Student: The target is an antibiotic biosynthesis monooxygenase from Acidobacteriota: MCKKDTTQLVCIAEFFALNGKEQELLAVLHSLMGPTHKEPGCLRYELNQDCDDPRRITFVEKWKDRDAFDQHCATSYIKNFFDHVRPTFVERFEVKLYWEVLS

The starting binder is a nanobody: DVQLVESGGGLVQPGGSLRLSCAYSGSIYRVYRIDWYRQAPGKERELVAGIDFGSTNYADSTNYADSVKGRFTISRDSAKNTVYLQMNSLKPEDTAVYYCNAELRSEHYLAYYWGQGTQVTVSS

Predicted starting complex, target first:
Amino acid sequence: MCKKDTTQLVCIAEFFALNGKEQELLAVLHSLMGPTHKEPGCLRYELNQDCDDPRRITFVEKWKDRDAFDQHCATSYIKNFFDHVRPTFVERFEVKLYWEVLS
Amino acid sequence: DVQLVESGGGLVQPGGSLRLSCAYSGSIYRVYRIDWYRQAPGKERELVAGIDFGSTNYADSTNYADSVKGRFTISRDSAKNTVYLQMNSLKPEDTAVYYCNAELRSEHYLAYYWGQGTQVTVSS
């Protein structure tokens, strides 16, 4: 069994941009990196664009624990993104949480 | 694997009414919220009305854009997994494609999905 009971969380957040909004979405998501890296519970926060489909953009994230992830989601800049920015630029969004399988 | 099916759009004269439906099905994840947005030609999508039904301790929570308050009503039929937008006193400026947006989640999952849209045309 590869799953372990750990406090650290991995988050994979996938955004699919509305057609023609790829560059604007990428810029807005990039702007979240600075504030997020300053959060004490942020262990990893990496923005990626699919090599073939510029509309597909991901964050690969790691958080100290669930409370750190919840605190991130409650920040003003994340709330503002989802409430006011996402509808303009994002066709669909999915995030899933994982426990890291340590070697 | 969630399906969102909008219906109820059409052509209507100013002052008329339409009821839009957003039926949701097919996901193991619970739908927590449905929003209606609209997009007129050449404009960005804008929020029209929303209904949050994720709280088990409270009645559904609704919100409306200022431009539709008093004319539009959002409601839910939980038995049918359907959210309705009742649109009264329609105006030419209400002409748009109307989309529902669903928030799905579980303890370790969050997703937002759009429906395909339904056209509302208010011709004067």

Where do they meet?

Tutor: The binder's CDR3 loop runs along a target strand, with H108, L110 and Y112 forming backbone hydrogen bonds to target L97, V95 and F93, respectively. Binder Y112 also reaches the target's helical residues F82 and R86, while framework residues Y37 and W114 rest on target P87. Numbering is sequential along each chain, not by an antibody scheme. All structures and outcomes here are computer predictions, not laboratory measurements.

Student: What does Y112->R do? The tyrosine lies against target F82, R86 and F93.

Tutor: The variant ranks far lower, and the binder can no longer be placed reliably. Putting a positive charge beside target R86 and two phenylalanines is a plausible cause.

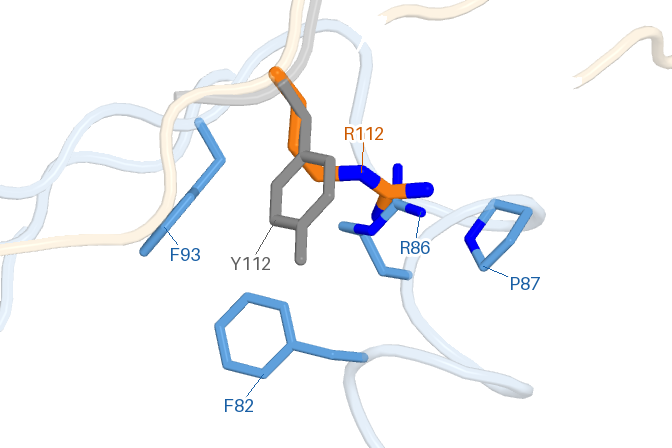
Y112->R overlaid on the earlier pose, with the old side chain gray, the new one orange, and target F82, R86, P87 and F93 blue. The close-ups each come from a single predicted structure, whose polar contacts are dashed; only those that persist from model to model count as bonds in the text.

Student: And Y29->F, in CDR1, where the tyrosine only grazes target K96?

Tutor: The ranking is essentially unchanged, so the substitution is not kept. F29 has no consistent target contact, suggesting that the hydroxyl contributes little.

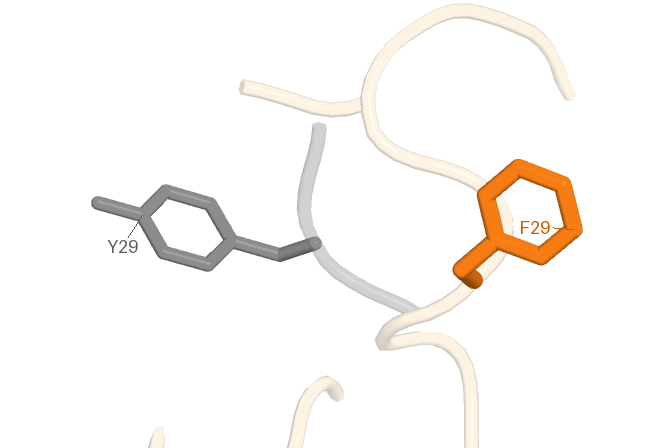
Y29->F with the old binder overlaid on the new pose and no target residue near enough to draw.

Student: Binder A111 rests on target E94. What about A111->G?

Tutor: It is computed to be neutral and is set aside. Glycine only brushes target F93 and E94, and binder Y37, L110 and Y112 lose their packing on target P87, V95 and F82, respectively. Those contacts seem dispensable here.

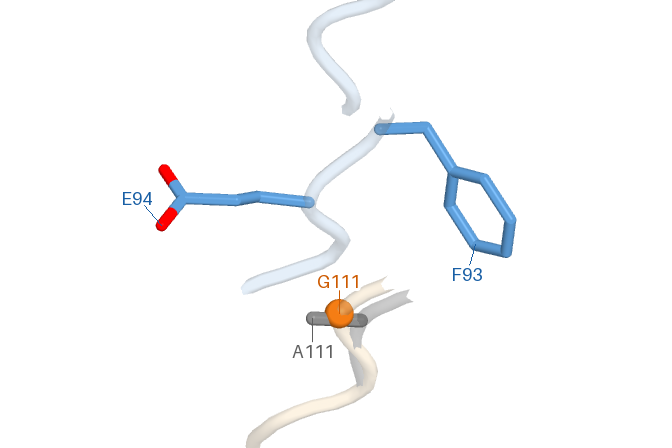
A111->G beside target F93 and E94.

Student: E107->R reverses a charge in CDR3, at a residue whose backbone hydrogen-bonds to target R66. What follows?

Tutor: The modelled interface holds steady, and the starting design stays. The bond survives although two positive charges are now close, probably because a backbone bond depends little on the side chain.

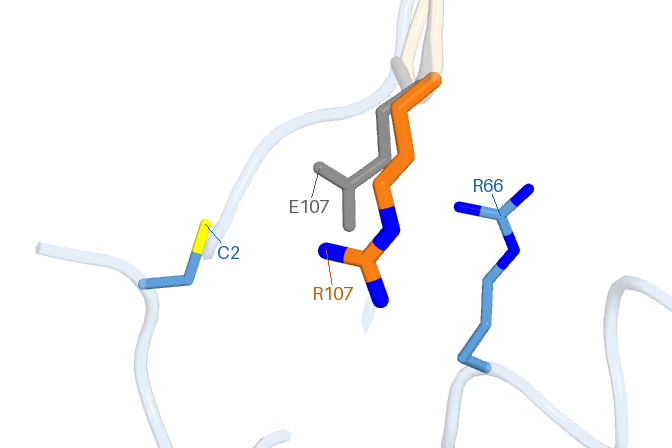
E107->R with target C2 and R66.

Student: How about Y29->I + Y112->H? One tyrosine skims target K96, and the other meets target F82, R86 and F93.

Tutor: The pair is expected to hurt, and no dependable pose emerges. Histidine may be too polar for that partly aromatic patch, but the two effects cannot be separated.

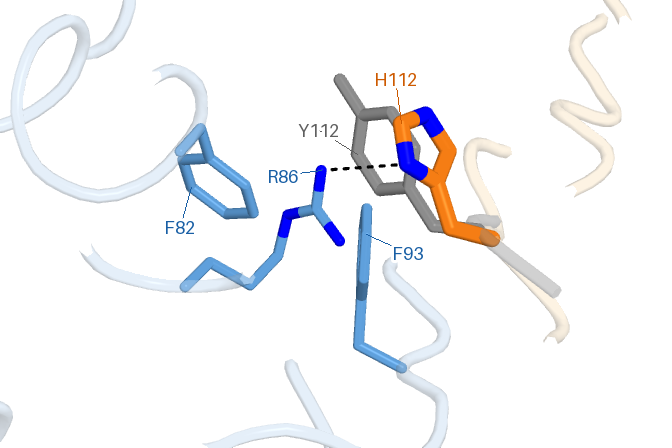
Y112->H with target F82, R86 and F93.

Student: Binder A111 touches target E94, and Y113 does so faintly. What happens with A111->L + Y113->N?

Tutor: This is computed to be strongly unfavorable. The binder's placement becomes uncertain, so contacts cannot tell us whether added bulk at 111 or the missing ring at 113 is responsible.

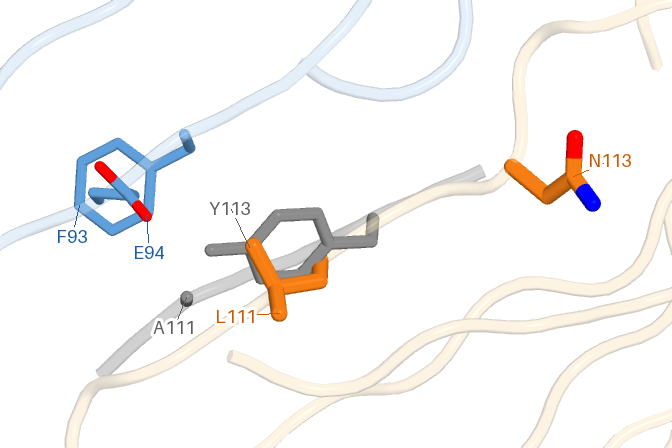
A111->L + Y113->N overlaid on the earlier pose, with target F93 and E94.

Student: Binder H108 pairs with the backbone of target L97 and leans on L97 and W99. What does H108->D give?

Tutor: It ranks lower, with no trustworthy pose. A short, charged aspartate is presumably a poor replacement for a ring against those hydrophobic side chains.

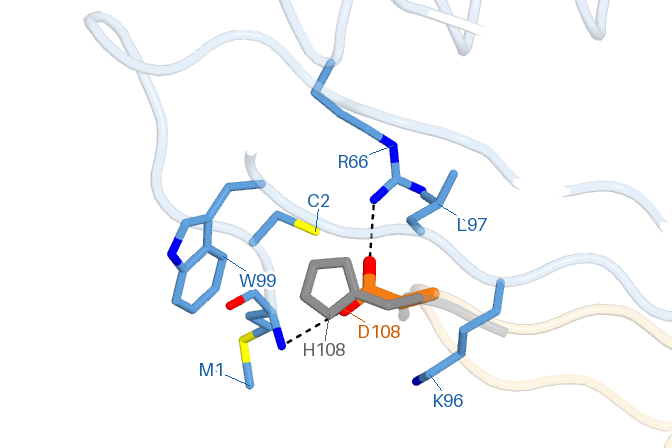
H108->D among target M1, C2, R66, K96, L97 and W99.

Student: What about Y112->L, again replacing the ring against target F82, R86 and F93?

Tutor: The modelled interface improves, making this the best design so far. Leucine keeps the backbone bond and packing with target F93 but gives up F82 and R86. Binder Y37 and W114 also stop packing on target P87, as does L110 on target V95. These losses do not explain the gain, though a smaller nonpolar side chain may settle more easily against the strand.

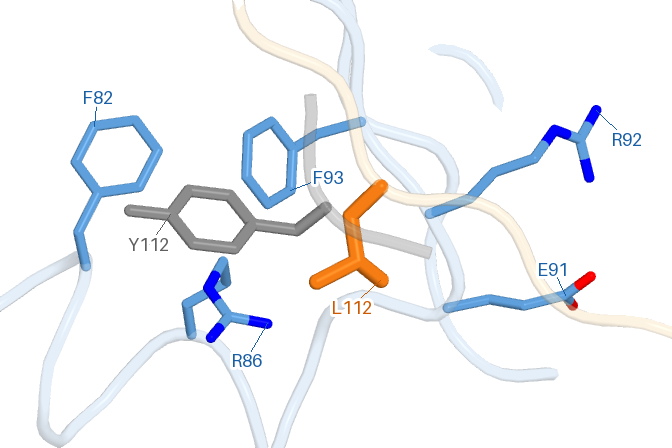
Y112->L with target F82, R86, E91, R92 and F93.

Student: Building on that, what does L110->W + A111->G do? The leucine touches target F93 and pairs with V95, and the alanine touches target E94.

Tutor: The pair is computed to be favorable, and both are carried forward. W110 retains those contacts and adds target F82, while G111 makes only glancing contact with target F93 and E94. The broad indole probably covers the hydrophobic patch better, although glycine, neutral earlier, could contribute in this setting.

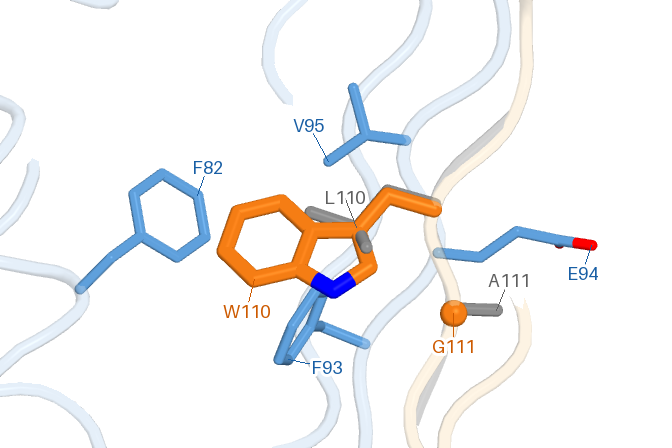
L110->W + A111->G with target F82, F93, E94 and V95.

Student: And G111->Y + L112->Q? The glycine hardly meets target F93 and E94, while the leucine holds F93 by backbone and side chain.

Tutor: The modelled interface deteriorates. Y111 lies on target E94, and Q112 adds contact with target R92 and another bond to the F93 backbone. However, the pose shifts: binder Y37 engages target P87, binder R33 nears the like-charged target R86, and W110 leaves target F93. That rearrangement may cost more than the new contacts return.

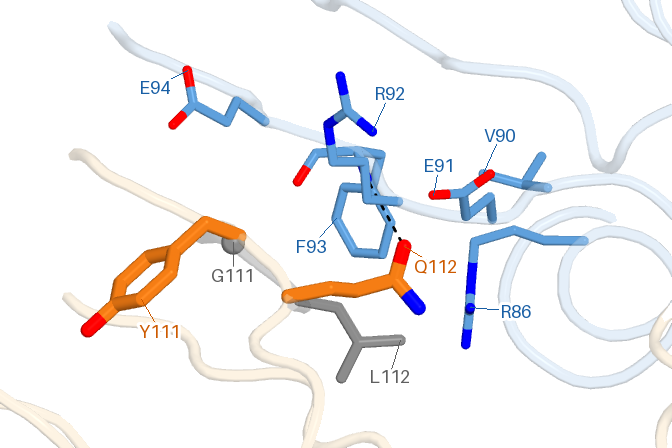
G111->Y + L112->Q with target R86, R92, F93 and E94.

Student: Binder Y109 and Y113 both hydrogen-bond to target E94, and Y109 also lies along E94 and K96. How does Y109->M + Y113->N fare?

Tutor: It ranks far below the best design so far, and its pose is unresolved. Removing both tyrosine partners of target E94 might be the reason, but this pair alone cannot assign blame.

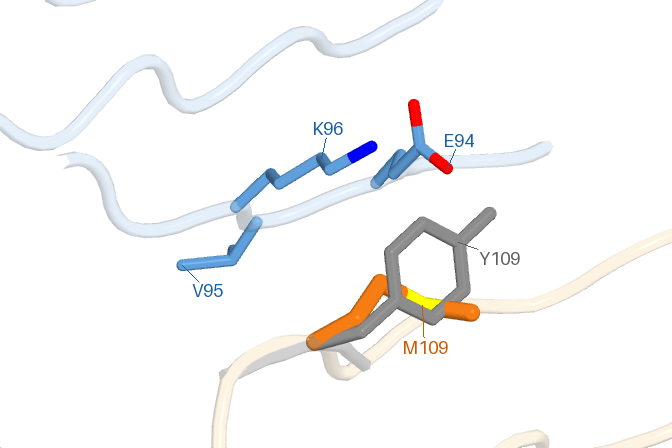
Y109->M, from the paired substitution, with target E94, V95 and K96.

Student: Then what about Y109->M alone, at that same contact with target E94 and K96?

Tutor: It makes no appreciable difference and is not kept. Methionine touches target E94 without the hydrogen bond, L112 gains target R92, and W114 loses its packing on target E91. This points to Y113->N, alone or in combination, as the source of the previous drop.

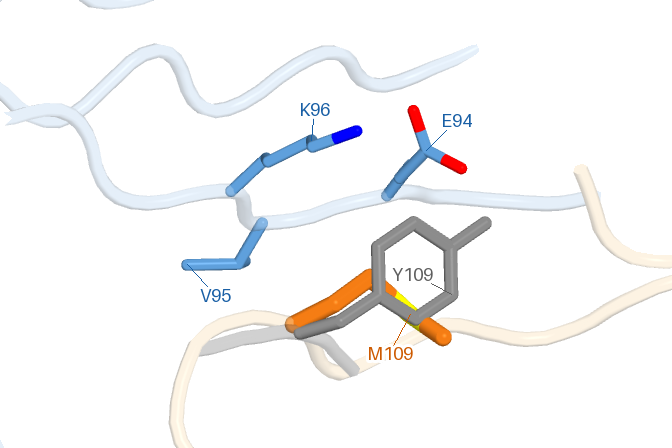
Y109->M alone, with target E94, V95 and K96.

Student: What comes of Y29->F + L112->S? The tyrosine is at the fringe of target K96, and the leucine sits on target F93.

Tutor: The pair is expected to hurt badly. F29 makes no lasting contact, while S112 keeps both interactions with target F93 and adds a hydrogen bond to target R86. Since Y29->F is neutral in the starting design, the loss of leucine's nonpolar bulk is the likelier cause.

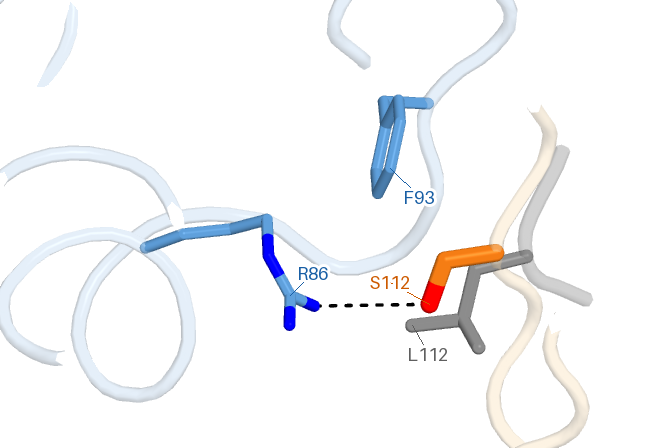
L112->S with target R86 and F93.

Student: And L112->E + Y113->M, changing the residues that pack against target F93 and hydrogen-bond to target E94?

Tutor: That is computed to be unfavorable. E112 stays on target F93 and forms a salt bridge with target R86, but M113 disengages and W114 no longer packs against target E91. The salt bridge apparently cannot offset what the pair removes.

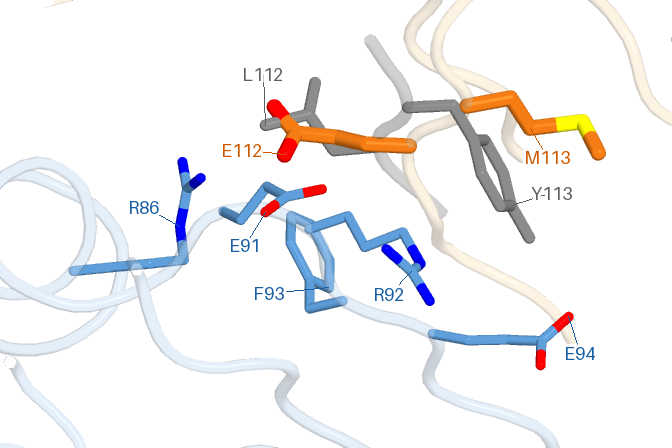
L112->E + Y113->M with target R86, E91, R92, F93 and E94.

Student: How about Y29->I + L112->I, again at the faint contact with target K96 and the closer one with F93?

Tutor: The modelled interface deteriorates sharply. I29 has no stable partner, and I112 keeps leucine's interactions with target F93, so the contacts offer no explanation. Isoleucine's branching near the backbone may fit poorly, or the substitution at 29 may disturb CDR1.

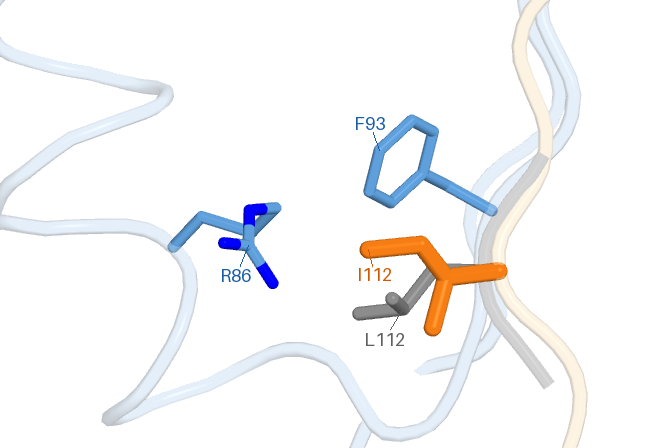
L112->I with target R86 and F93.

Student: What does D52->N + Y109->F do? D52, in CDR2, has no regular target contact, while Y109 bonds to target E94 and lies along E94 and K96.

Tutor: It ranks higher, and both substitutions are kept. F109 preserves the packing without the hydrogen bond, Y113 now also packs against target E94, and N52 still has no steady partner. The hydroxyl at 109 seems unnecessary, but the gain could also come from removing the charge at 52.

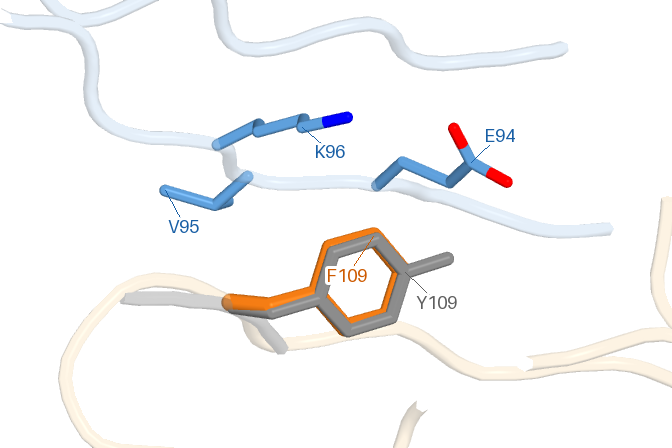
Y109->F with target E94, V95 and K96.

Student: From there, what about F109->L + G111->N? The ring covers target E94 and K96, and the glycine grazes target F93 and E94.

Tutor: Together they are expected to help, giving a new best design so far. Both positions keep similar contacts, but the pose shifts. Binder Y32 and R33 gain hydrogen bonds to target D83, with R33 also approaching the positive target R86. Meanwhile, L112 loses its backbone bond to target F93, and Y113 releases target E94. Recruiting CDR1 may outweigh those costs, though neither substitution can be credited alone.

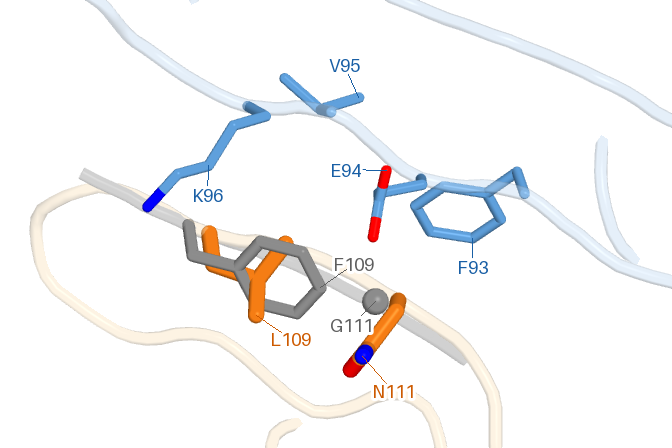
F109->L + G111->N with target F93, E94, V95 and K96.

Student: And L109->Y + W110->R? The leucine touches target E94 and K96, and the tryptophan now nestles among target C73, F82, F93 and V95.

Tutor: This variant ranks much lower. Y109 retains only target K96. R110 keeps target F82, F93 and the backbone bond to V95, but loses packing on C73 and V95. The CDR1 bonds to target D83 disappear too, as does binder D35's contact with target P87. Tyrosine at 109 is tolerated in earlier designs, so a charge in the hydrophobic patch is the stronger suspect.

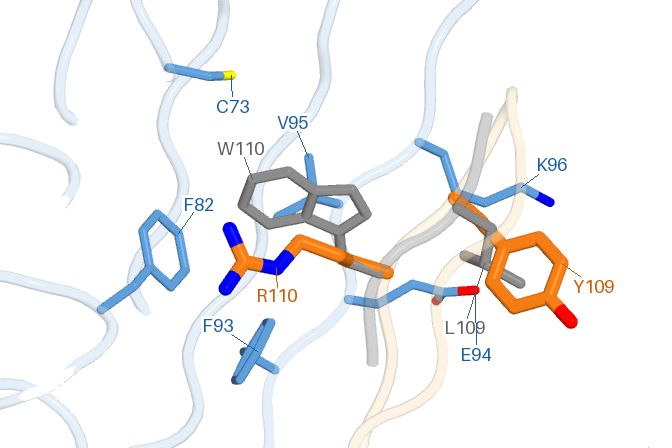
L109->Y + W110->R with target C73, F82, F93, E94, V95 and K96.

Student: Which design is best overall?

Tutor: The one carrying D52->N + Y109->L + L110->W + A111->N + Y112->L: DVQLVESGGGLVQPGGSLRLSCAYSGSIYRVYRIDWYRQAPGKERELVAGINFGSTNYADSTNYADSVKGRFTISRDSAKNTVYLQMNSLKPEDTAVYYCNAELRSEHLWNLYWGQGTQVTVSS

It ranks far above the start, with a confidently predicted interface. In it, binder N52 hydrogen-bonds to target D83, binder D35 and E103 form salt bridges with target R86, and L112 lies against target R86, R92 and F93.

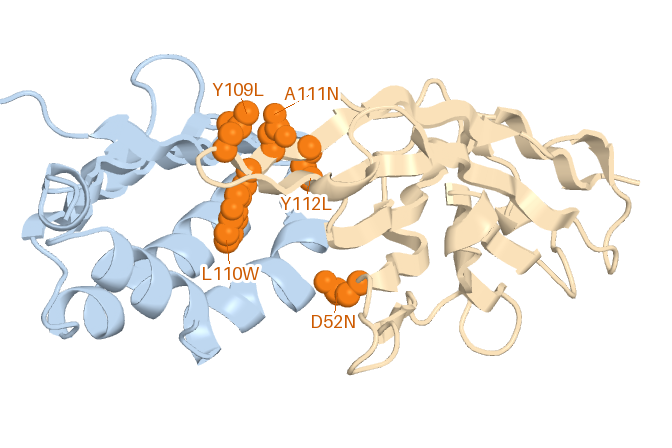
The whole final complex, with the target pale blue, the binder pale orange and side chains that differ from the start as orange spheres.

Student: So what does this target want from a binder?

Tutor: The predictions favor a CDR3 whose backbone pairs with target L97 and V95 through positions 108 and 110. They favor histidine over aspartate at 108, a large aromatic at 110 for the patch around target F82 and F93, and leucine at 112, the only substitution to help on its own. Position 109 can be nonpolar, and 111 accepts alanine, glycine or asparagine. Around this core, the best model gives target D83 hydrogen-bond partners and target R86 acidic ones.

They disfavor arginine at 112 and, on evidence from paired substitutions only, arginine at 110, asparagine at 113, and histidine, glutamine, serine, glutamate or isoleucine at 112. In these models, an extra polar bond does not appear to make up for a well-fitting nonpolar side chain.